# Side-chain replacements in a minibinder against a Streptomyces DNA-binding protein

The target was the terminase gpP N-terminus-related DNA-binding protein from Streptomyces.

Target sequence: MDAHALRRQGWTIPAIARHLGWDRKTIRAYLNGEARRFRQLRGHLSYLKLNDAAAALNRVLDQARTERMPLTAALERLLEIEVEATEARKLAARERVACLPEP

Starting binder sequence: SERARKRGLIGLFQYLKEIAFGESLPEVAEAVARMPEEPRRRLREADEAFRRALRAGDKVGMLAAAARYLRVVREARQ

Modelled complex:
Amino acid sequence: MDAHALRRQGWTIPAIARHLGWDRKTIRAYLNGEARRFRQLRGHLSYLKLNDAAAALNRVLDQARTERMPLTAALERLLEIEVEATEARKLAARERVACLPEP
Amino acid sequence: SERARKRGLIGLFQYLKEIAFGESLPEVAEAVARMPEEPRRRLREADEAFRRALRAGDKVGMLAAAARYLRVVREARQ
């Protein structure tokens, strides 16, 4: 069981450190480093107008924690959500143009 | 601007590589060099696909190449 799972269950940082055999400073740095990373990722997605990925970010990360998915699998899924949504919008636009009579 | 957006997508890909390896970008390059030839080749191909999509202005292709890169990293770590 990793430090993030224990923290979500309400464990204190000292308790997590004792359980895992790590010092408290290491546990604190590990937890804060991941939180900072995800805040930066959301900012990147919003700035780049990857709106479907940005909207799905919390859900994908929560699913990954619950299912114990590797972080790379979660990030891969996040990018796929954006690709799928963009492709669906492009297909709909092409179908609309294809249905219009040509002059 | 589209130039700014293209630079941002490059930065996003670099950032995702750092997350995937848990290392800064220079250390990512060293970690890749230590990988077996087959996954190393697949990562190189994903990088090339990203660069081709970048030149074509193909945002979807860039994101798909980044996802492909992450999949190779995940599979190589098994």
């Amino acid at each position: 069981m990793d430090a993030h799972a224990l923290r979500r269950q309400g464990w204190t940082i000292p308790a997590i450190a004792r359980h895992l055999g790590w010092d408290r400073k290491t546990i604190r740095a590990y937890l804060n480093g991941e939180a900072r990373r995800f805040r930066q990722l959301r900012g990147h997605l919003s700035y780049l107008k990857l709106n479907d990925a940005a909207a799905a970010l919390n859900r994908v990360l929560d699913q990954a924690r619950t299912e114990r998915m590797p972080l790379t699998a979660a990030l891969e899924r996040l990018l796929e959500i954006e690709v799928e949504a963009t492709e669906a919008r492009k297909l709909a636009a092409r179908e609309r143009v294809a249905c219009l009579p040509e002059p | 601007s589209e130039r700014a957006r293209k630079r941002g997508l490059i930065g996003l890909f670099q950032y995702l590589k750092e997350i995937a390896f848990g290392e800064s970008l220079p250390e990512v390059a060293e970690a890749v060099a230590r990988m077996p030839e087959e996954p190393r080749r697949r990562l190189r191909e994903a990088d090339e696909a990203f660069r081709r999509a970048l030149r074509a202005g193909d945002k979807v292709g860039m994101l798909a190449a980044a996802a492909r890169y992450l999949r190779v990293v995940r599979e190589a770590r098994q």

Nothing was measured experimentally; all structures and binding outcomes were computational predictions.

## Step 1: V60F

Binder V60, on helix 4, rested against target V83, T86 and E87, and was replaced with phenylalanine. The prediction flagged a possible loss of affinity.

The variant could not be placed on the target with confidence, so its contacts were unknown. A rigid aromatic ring may have been the wrong shape for this spot on the target helix. The starting design was retained.

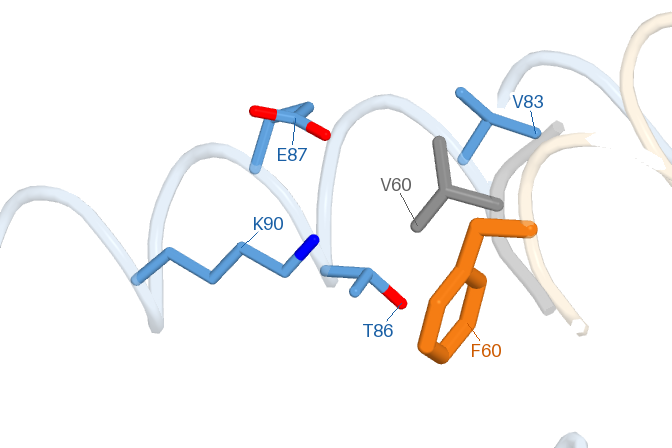
V60F beside target V83, T86, E87 and K90, with the old side chain in gray, the new one in orange and target residues in blue. Here and below, any dashes link polar atoms that lie close in one sampled model; a bond that most other predictions lack is treated as absent in the text.

## Step 2: E23L

Leucine replaced binder E23, a loop residue with no steady hold on the target. With this replacement, the complex was predicted to form more readily.

L23 made no lasting contact either, but binder R5 gained a hydrogen bond to the backbone of target L48, and binder V73 met target T72. The benefit was presumably indirect, perhaps through a change in the loop's shape or the binder's charge. E23L was carried forward.

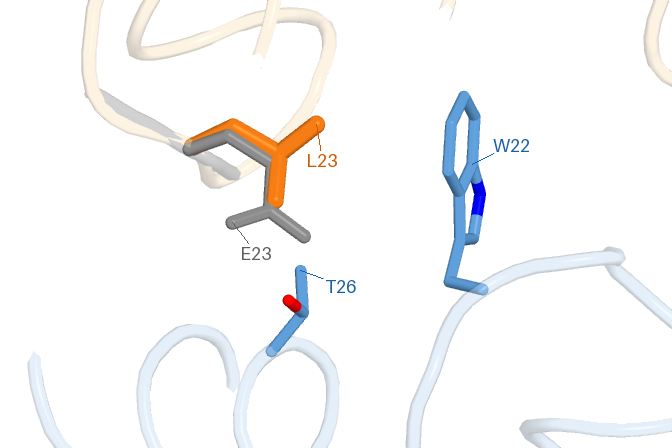
E23L with target W22 and T26, the old binder laid onto the new pose.

## Step 3: R71Y

Binder R71, on helix 4, lay against target E76 and formed a salt bridge with it. Taking on tyrosine here brought a large predicted loss of binding relative to the best design so far.

No reliable model of the complex emerged. Tyrosine removed the positive charge and also put a stiff, bulky ring where a flexible chain had been, which may have fitted poorly beside the acidic E76. Arginine stayed.

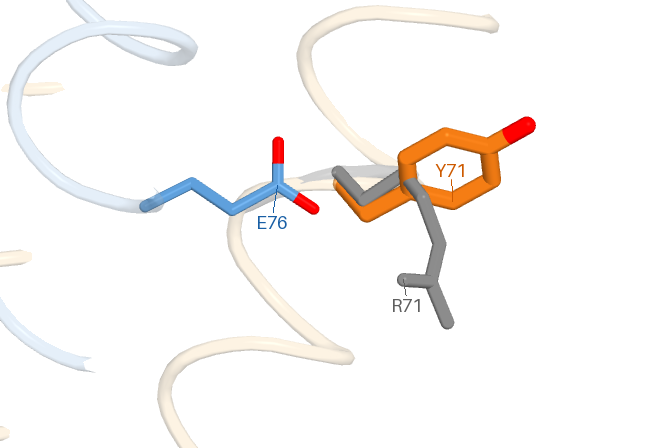
R71Y next to target E76.

## Step 4: A67N

Binder A67, on helix 4, touched target L79 and was changed to asparagine. Following this replacement, the target was expected to be bound about as well as by the best design so far.

N67 kept the contact with L79, reached target E76 and hydrogen-bonded to its backbone, while binder V73 lost target T72. The gains may have been offset by that loss and by the cost of stripping water from a polar amide. A67N was not kept.

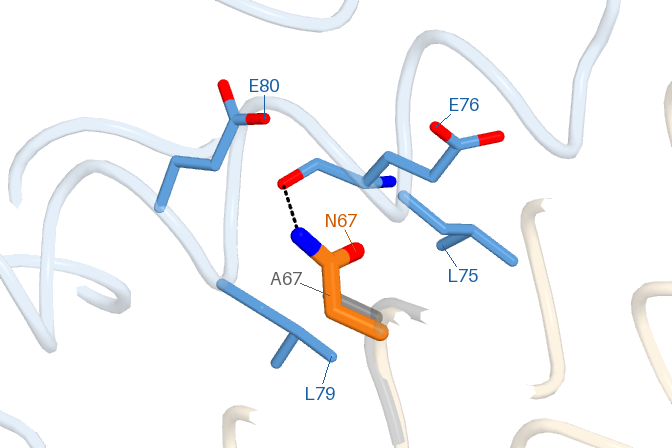
A67N among target L75, E76, L79 and E80.

## Step 5: L70S

Serine replaced binder L70, which sat on helix 4 against target L75 and E76. In the calculations, this appeared to compromise binding severely.

The variant's position on the target was uncertain. Small, polar serine probably could not cover the hydrophobic surface of target L75 as leucine had done, and L70 was retained.

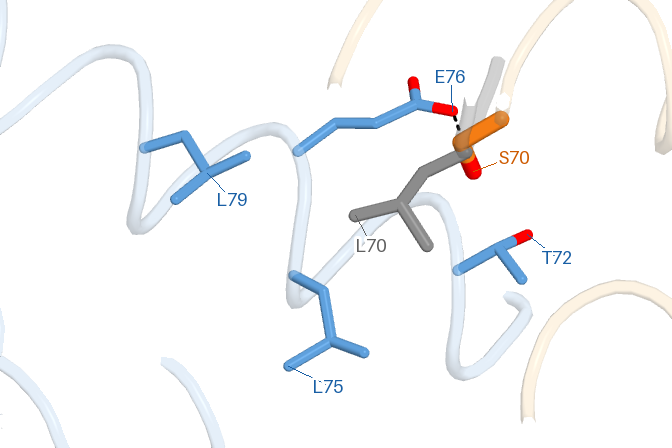
L70S with target T72, L75, E76 and L79.

## Step 6: R34M

Binder R34, on helix 2, had no consistent contact with the target and was exchanged for methionine. The computed verdict was neutral.

M34 likewise found no partner, which probably explained why the charge here mattered little. Elsewhere, binder R5 lost its hydrogen bond to the backbone of target L48 without an evident penalty. The replacement was set aside.

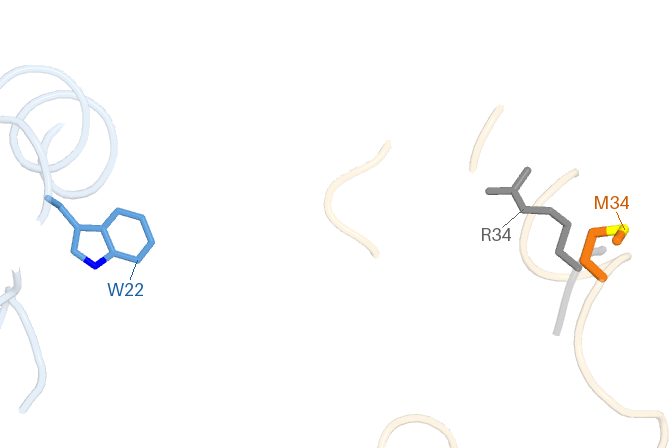
R34M shown with target W22.

## Step 7: A67T

Binder A67, whose methyl group met target L79, was next replaced with threonine. This was flagged as a possible loss of predicted affinity.

T67 leaned on target E76 and E80 instead of L79, and binder L63 lost its contact with target E82. Since asparagine had been tolerated, size or polarity alone was an unlikely cause. Threonine branches close to the backbone, which may have sat awkwardly in the helix and disturbed the fit against L79. Alanine remained.

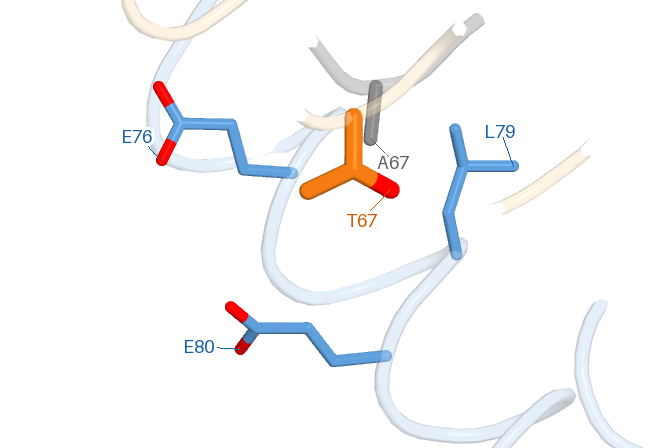
A67T near target E76, L79 and E80.

## Step 8: I19L

Binder I19, on helix 1, contacted target L71 and L75. With its isomer leucine in that place, the complex was predicted to form more readily than with the best design so far.

L19 held on to target L75 and touched R37 in place of L71, while binder R74 lost target P70. The two side chains share their size and hydrophobic character, so the gain probably came from shape: leucine branches farther from the backbone and generally suits a helix better. I19L was carried forward alongside E23L.

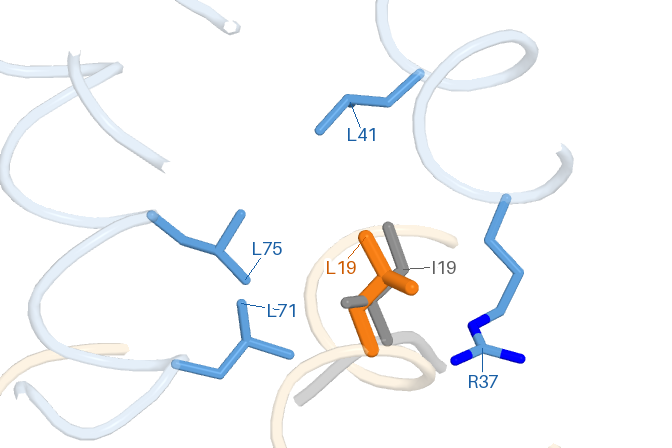
I19L among target R37, L41, L71 and L75.

## Step 9: R5N

Binder R5, on helix 1, donated a hydrogen bond to the backbone of target L48. When the binder took on asparagine here, the result was essentially no change in modelled binding.

The shorter N5 only grazed L48, and the hydrogen bond was gone. That suggested the bond was worth little, as is common where water can take the place of either partner. R5N was not adopted.

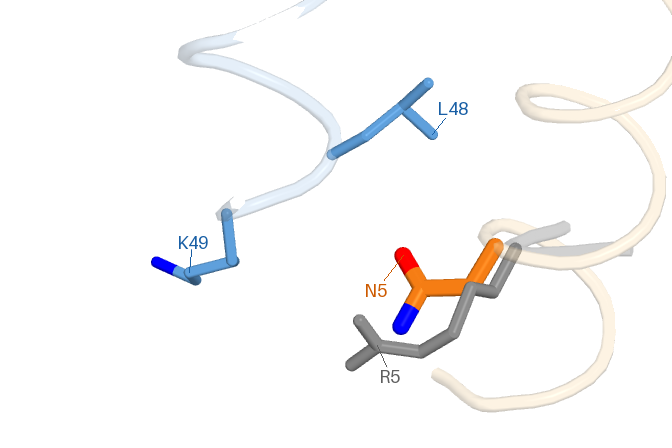
R5N beside target L48 and K49.

## Step 10: A20L

Binder A20, on helix 1, made only glancing contact with target T72 and L75. Following its replacement with leucine, the target was predicted to be bound far less well than by the best design so far.

The modelling gave no trustworthy arrangement of the two proteins. A light contact need not mean spare room, and leucine's three extra carbons may have collided with the target or with the binder's own helices. Alanine was kept.

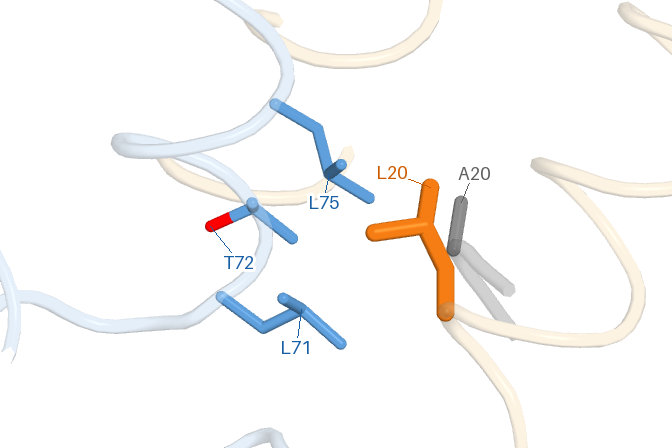
A20L with target L71, T72 and L75.

## Step 11: L9W

Tryptophan replaced binder L9, a helix 1 residue that only brushed target L48 and L50. According to the calculations, this appeared to boost binding greatly.

W9 settled against both leucines, and its broad ring probably covered a hydrophobic patch that the smaller side chain had scarcely reached. Binder K59 also gained a contact with target E82 and a hydrogen bond to T86, although it came near the like-charged target R89, and binder L63 lost target L50. L9W joined E23L and I19L in the best design so far.

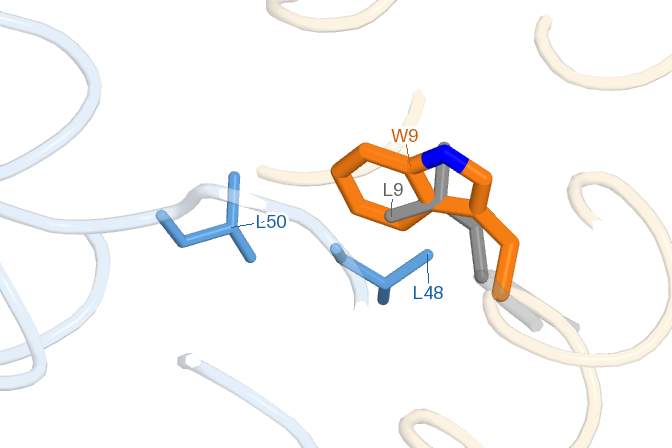
L9W next to target L48 and L50.

## Step 12: R71K

Binder R71, salt-bridged to target E76, was changed to lysine. The prediction flagged this as possibly making no difference to affinity.

K71 hardly reached E76, so that salt bridge seemed dispensable. The large loss with tyrosine therefore more likely reflected the ring's bulk, or the removal of positive charge near an acidic surface, than the breaking of one ion pair. Arginine was left in place.

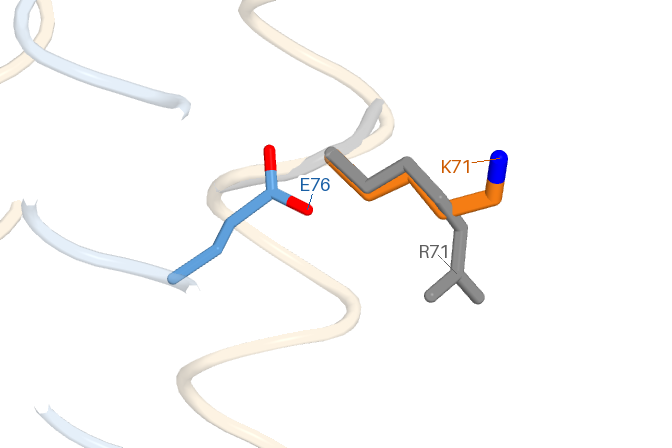
R71K beside target E76.

## Step 13: R5Y

In the best design so far, binder R5 only skimmed target L48. With tyrosine substituted, the complex was expected to form about as readily as before.

Y5 did lie against L48, but binder W9 already covered that residue, so a second ring may have had little to add. As with asparagine, the position seemed indifferent, and the replacement was not kept.

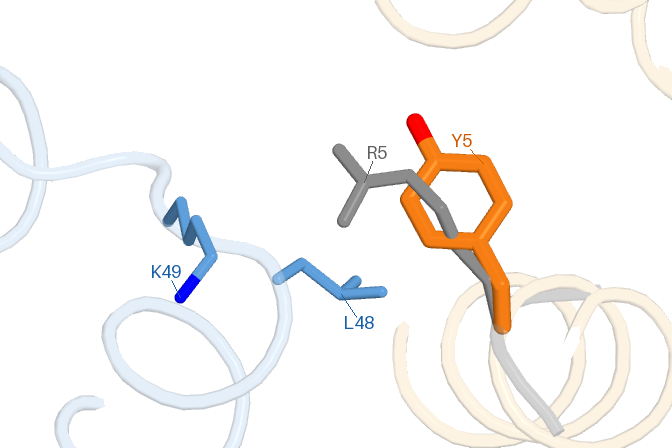
R5Y near target L48 and K49.

## Step 14: V60L

At this stage binder V60 contacted only target T86. Giving the binder leucine here resulted in no appreciable change in predicted binding.

L60 spanned target V83, T86 and E87, but a wider footprint on this partly polar surface apparently earned nothing. That leucine was tolerated where phenylalanine was not suggested room for a moderately larger aliphatic chain, though not for a rigid ring. Valine stayed.

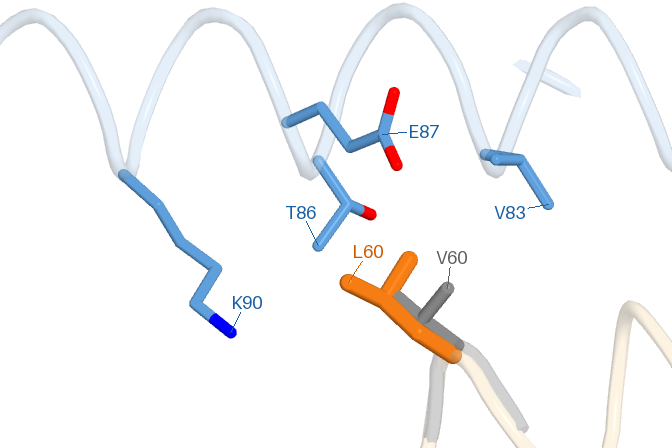
V60L with target V83, T86, E87 and K90.

## Step 15: G61A

Binder G61, on helix 4, made no stable contact with the target. After its replacement with alanine, the target was modelled as bound about as well as by the best design so far.

A61 also stayed clear of the target. Alanine usually stabilizes a helix relative to glycine, but any such effect did not show in the predicted binding. G61A was left out.

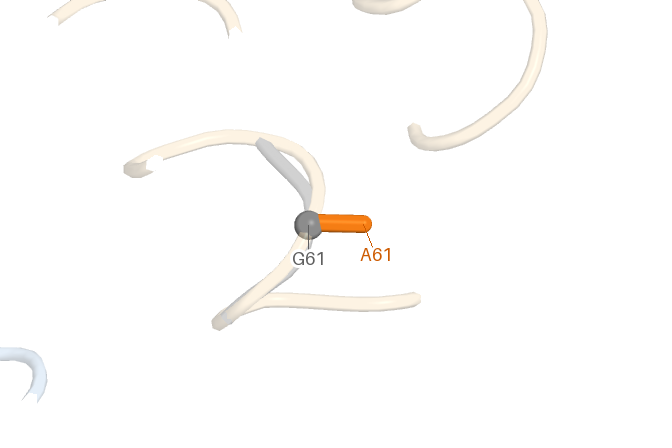
G61A, with no target residue close enough to be drawn.

## Step 16: Y15H

Binder Y15, on helix 1, lay against target R37, Q40, L41 and H44 and hydrogen-bonded to the backbone of R37. In the calculations, replacing it with histidine appeared to be neutral.

H15 preserved all of those contacts and added a hydrogen bond to the backbone of target L41. One polar aromatic ring seemed able to stand in for another, the extra bond perhaps making up for the smaller surface. Tyrosine was retained.

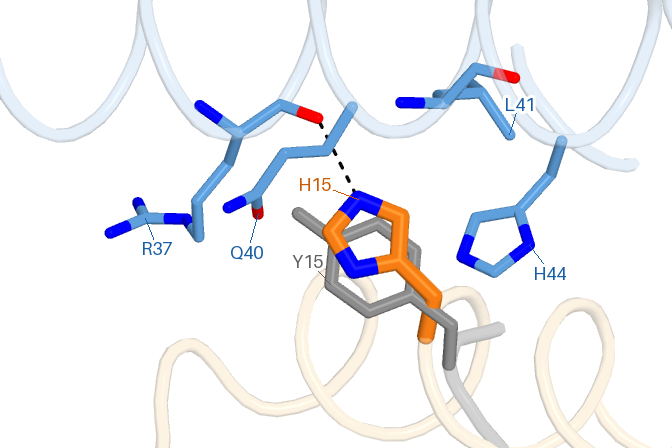
Y15H among target R37, Q40, L41 and H44.

## Step 17: A66L

Binder A66, on helix 4, was just within reach of target L79 and was changed to leucine. The predicted verdict was neither gain nor loss.

L66 made fuller contact with L79, while binder R74 lost target P70. Binder L16 and A67 already touched L79, so there may have been little hydrophobic surface left to bury. The replacement was not carried forward.

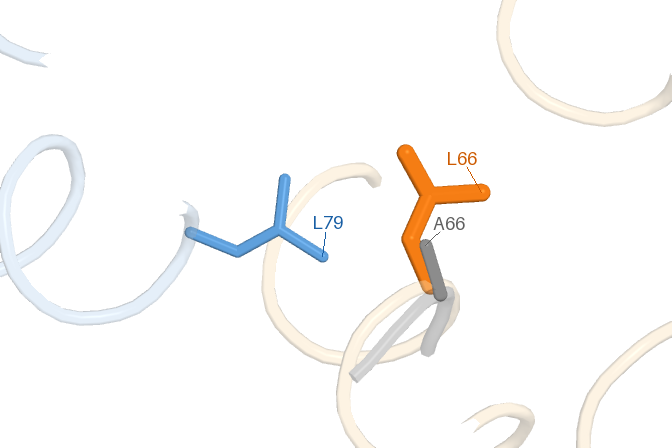
A66L beside target L79.

## Step 18: K59A

Binder K59, on helix 4, touched target L50, E82 and T86, with a salt bridge to E82 and a hydrogen bond to T86, and sat near the positive target R89. Its replacement with alanine was flagged as possibly neutral for predicted affinity.

A59 kept none of these interactions, while binder R5 came to rest on target L48. Lysine's favorable bonds may have been roughly cancelled by repulsion from R89 and the cost of immobilizing a long side chain. K59 remained.

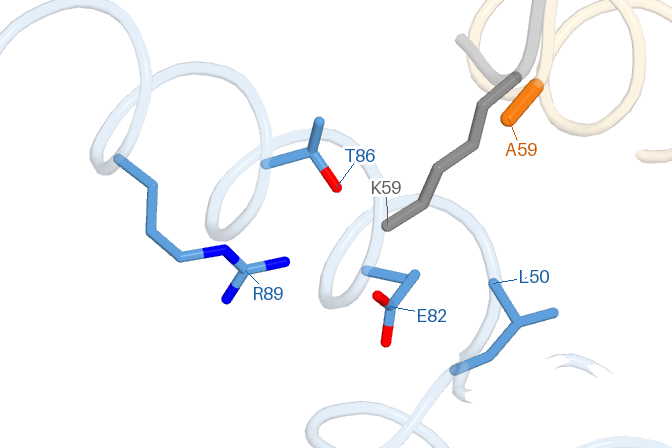
K59A with target L50, E82, T86 and R89.

## Step 19: A66F

Binder A66, in marginal contact with target L79, was replaced with phenylalanine. The complex was predicted to form about as readily as with the best design so far.

F66 pressed against L79, but neighboring binder A67 lost its own contact with that residue. As with leucine, extra bulk seemed to trade one contact for another. A66F was not kept.

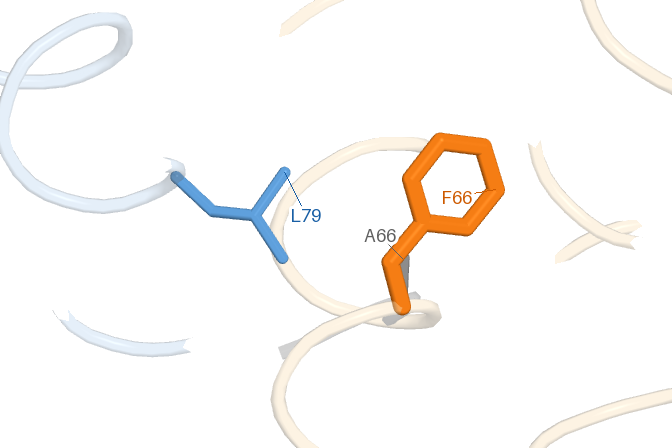
A66F next to target L79.

## The design with L9W, I19L and E23L

The best design overall carried L9W, I19L and E23L. It was predicted to bind far better than the starting design, and its interface was modelled with confidence.

Final binder sequence: SERARKRGWIGLFQYLKELAFGLSLPEVAEAVARMPEEPRRRLREADEAFRRALRAGDKVGMLAAAARYLRVVREARQ

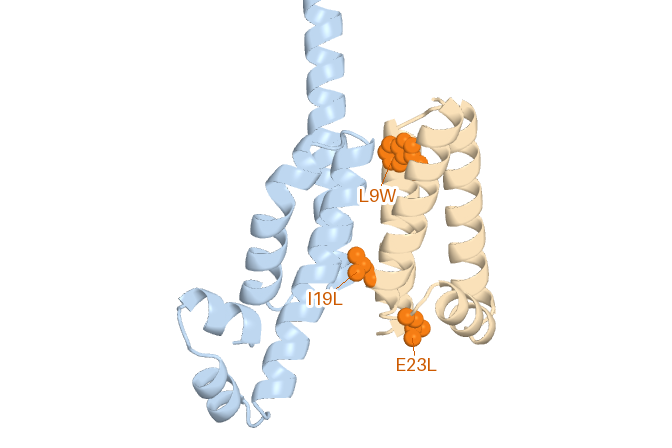
The whole final complex, with the target in pale blue, the binder in pale orange and the side chains from L9W, I19L and E23L as orange spheres.

## What this target wanted from a binder

The predictions favored hydrophobic side chains on binder helices 1 and 4, matched to a leucine-rich target surface. On helix 1, they preferred tryptophan to leucine at position 9, over target L48 and L50, and leucine to isoleucine at 19, against target R37, L41 and L75. Position 15 accepted either tyrosine or histidine, each hydrogen-bonding to the target backbone. Binder L12 and L16 completed this face but were not varied. In the adjoining loop, leucine was favored over glutamate at 23, although no direct contact explained why.

On helix 4, the predictions favored keeping hydrophobic L70 against target L75, alanine or asparagine at 67 against target L79, and valine or leucine at 60. Position 71 suited a flexible, positive side chain near target E76. Binder L63, V73 and R74 also lined the interface, the last salt-bridged to E76, but their importance went untested.

The replacements to avoid were leucine at binder position 20, serine at 70 and tyrosine at 71, which brought the largest predicted losses, followed by phenylalanine at 60 and threonine at 67. Those tried at 5, 34, 59, 61 and 66 made little difference. On the whole, the predictions favored a well-shaped side chain on hydrophobic target surface that was still poorly covered, and gave little reward for extra hydrogen bonds or more bulk where the binder already made contact.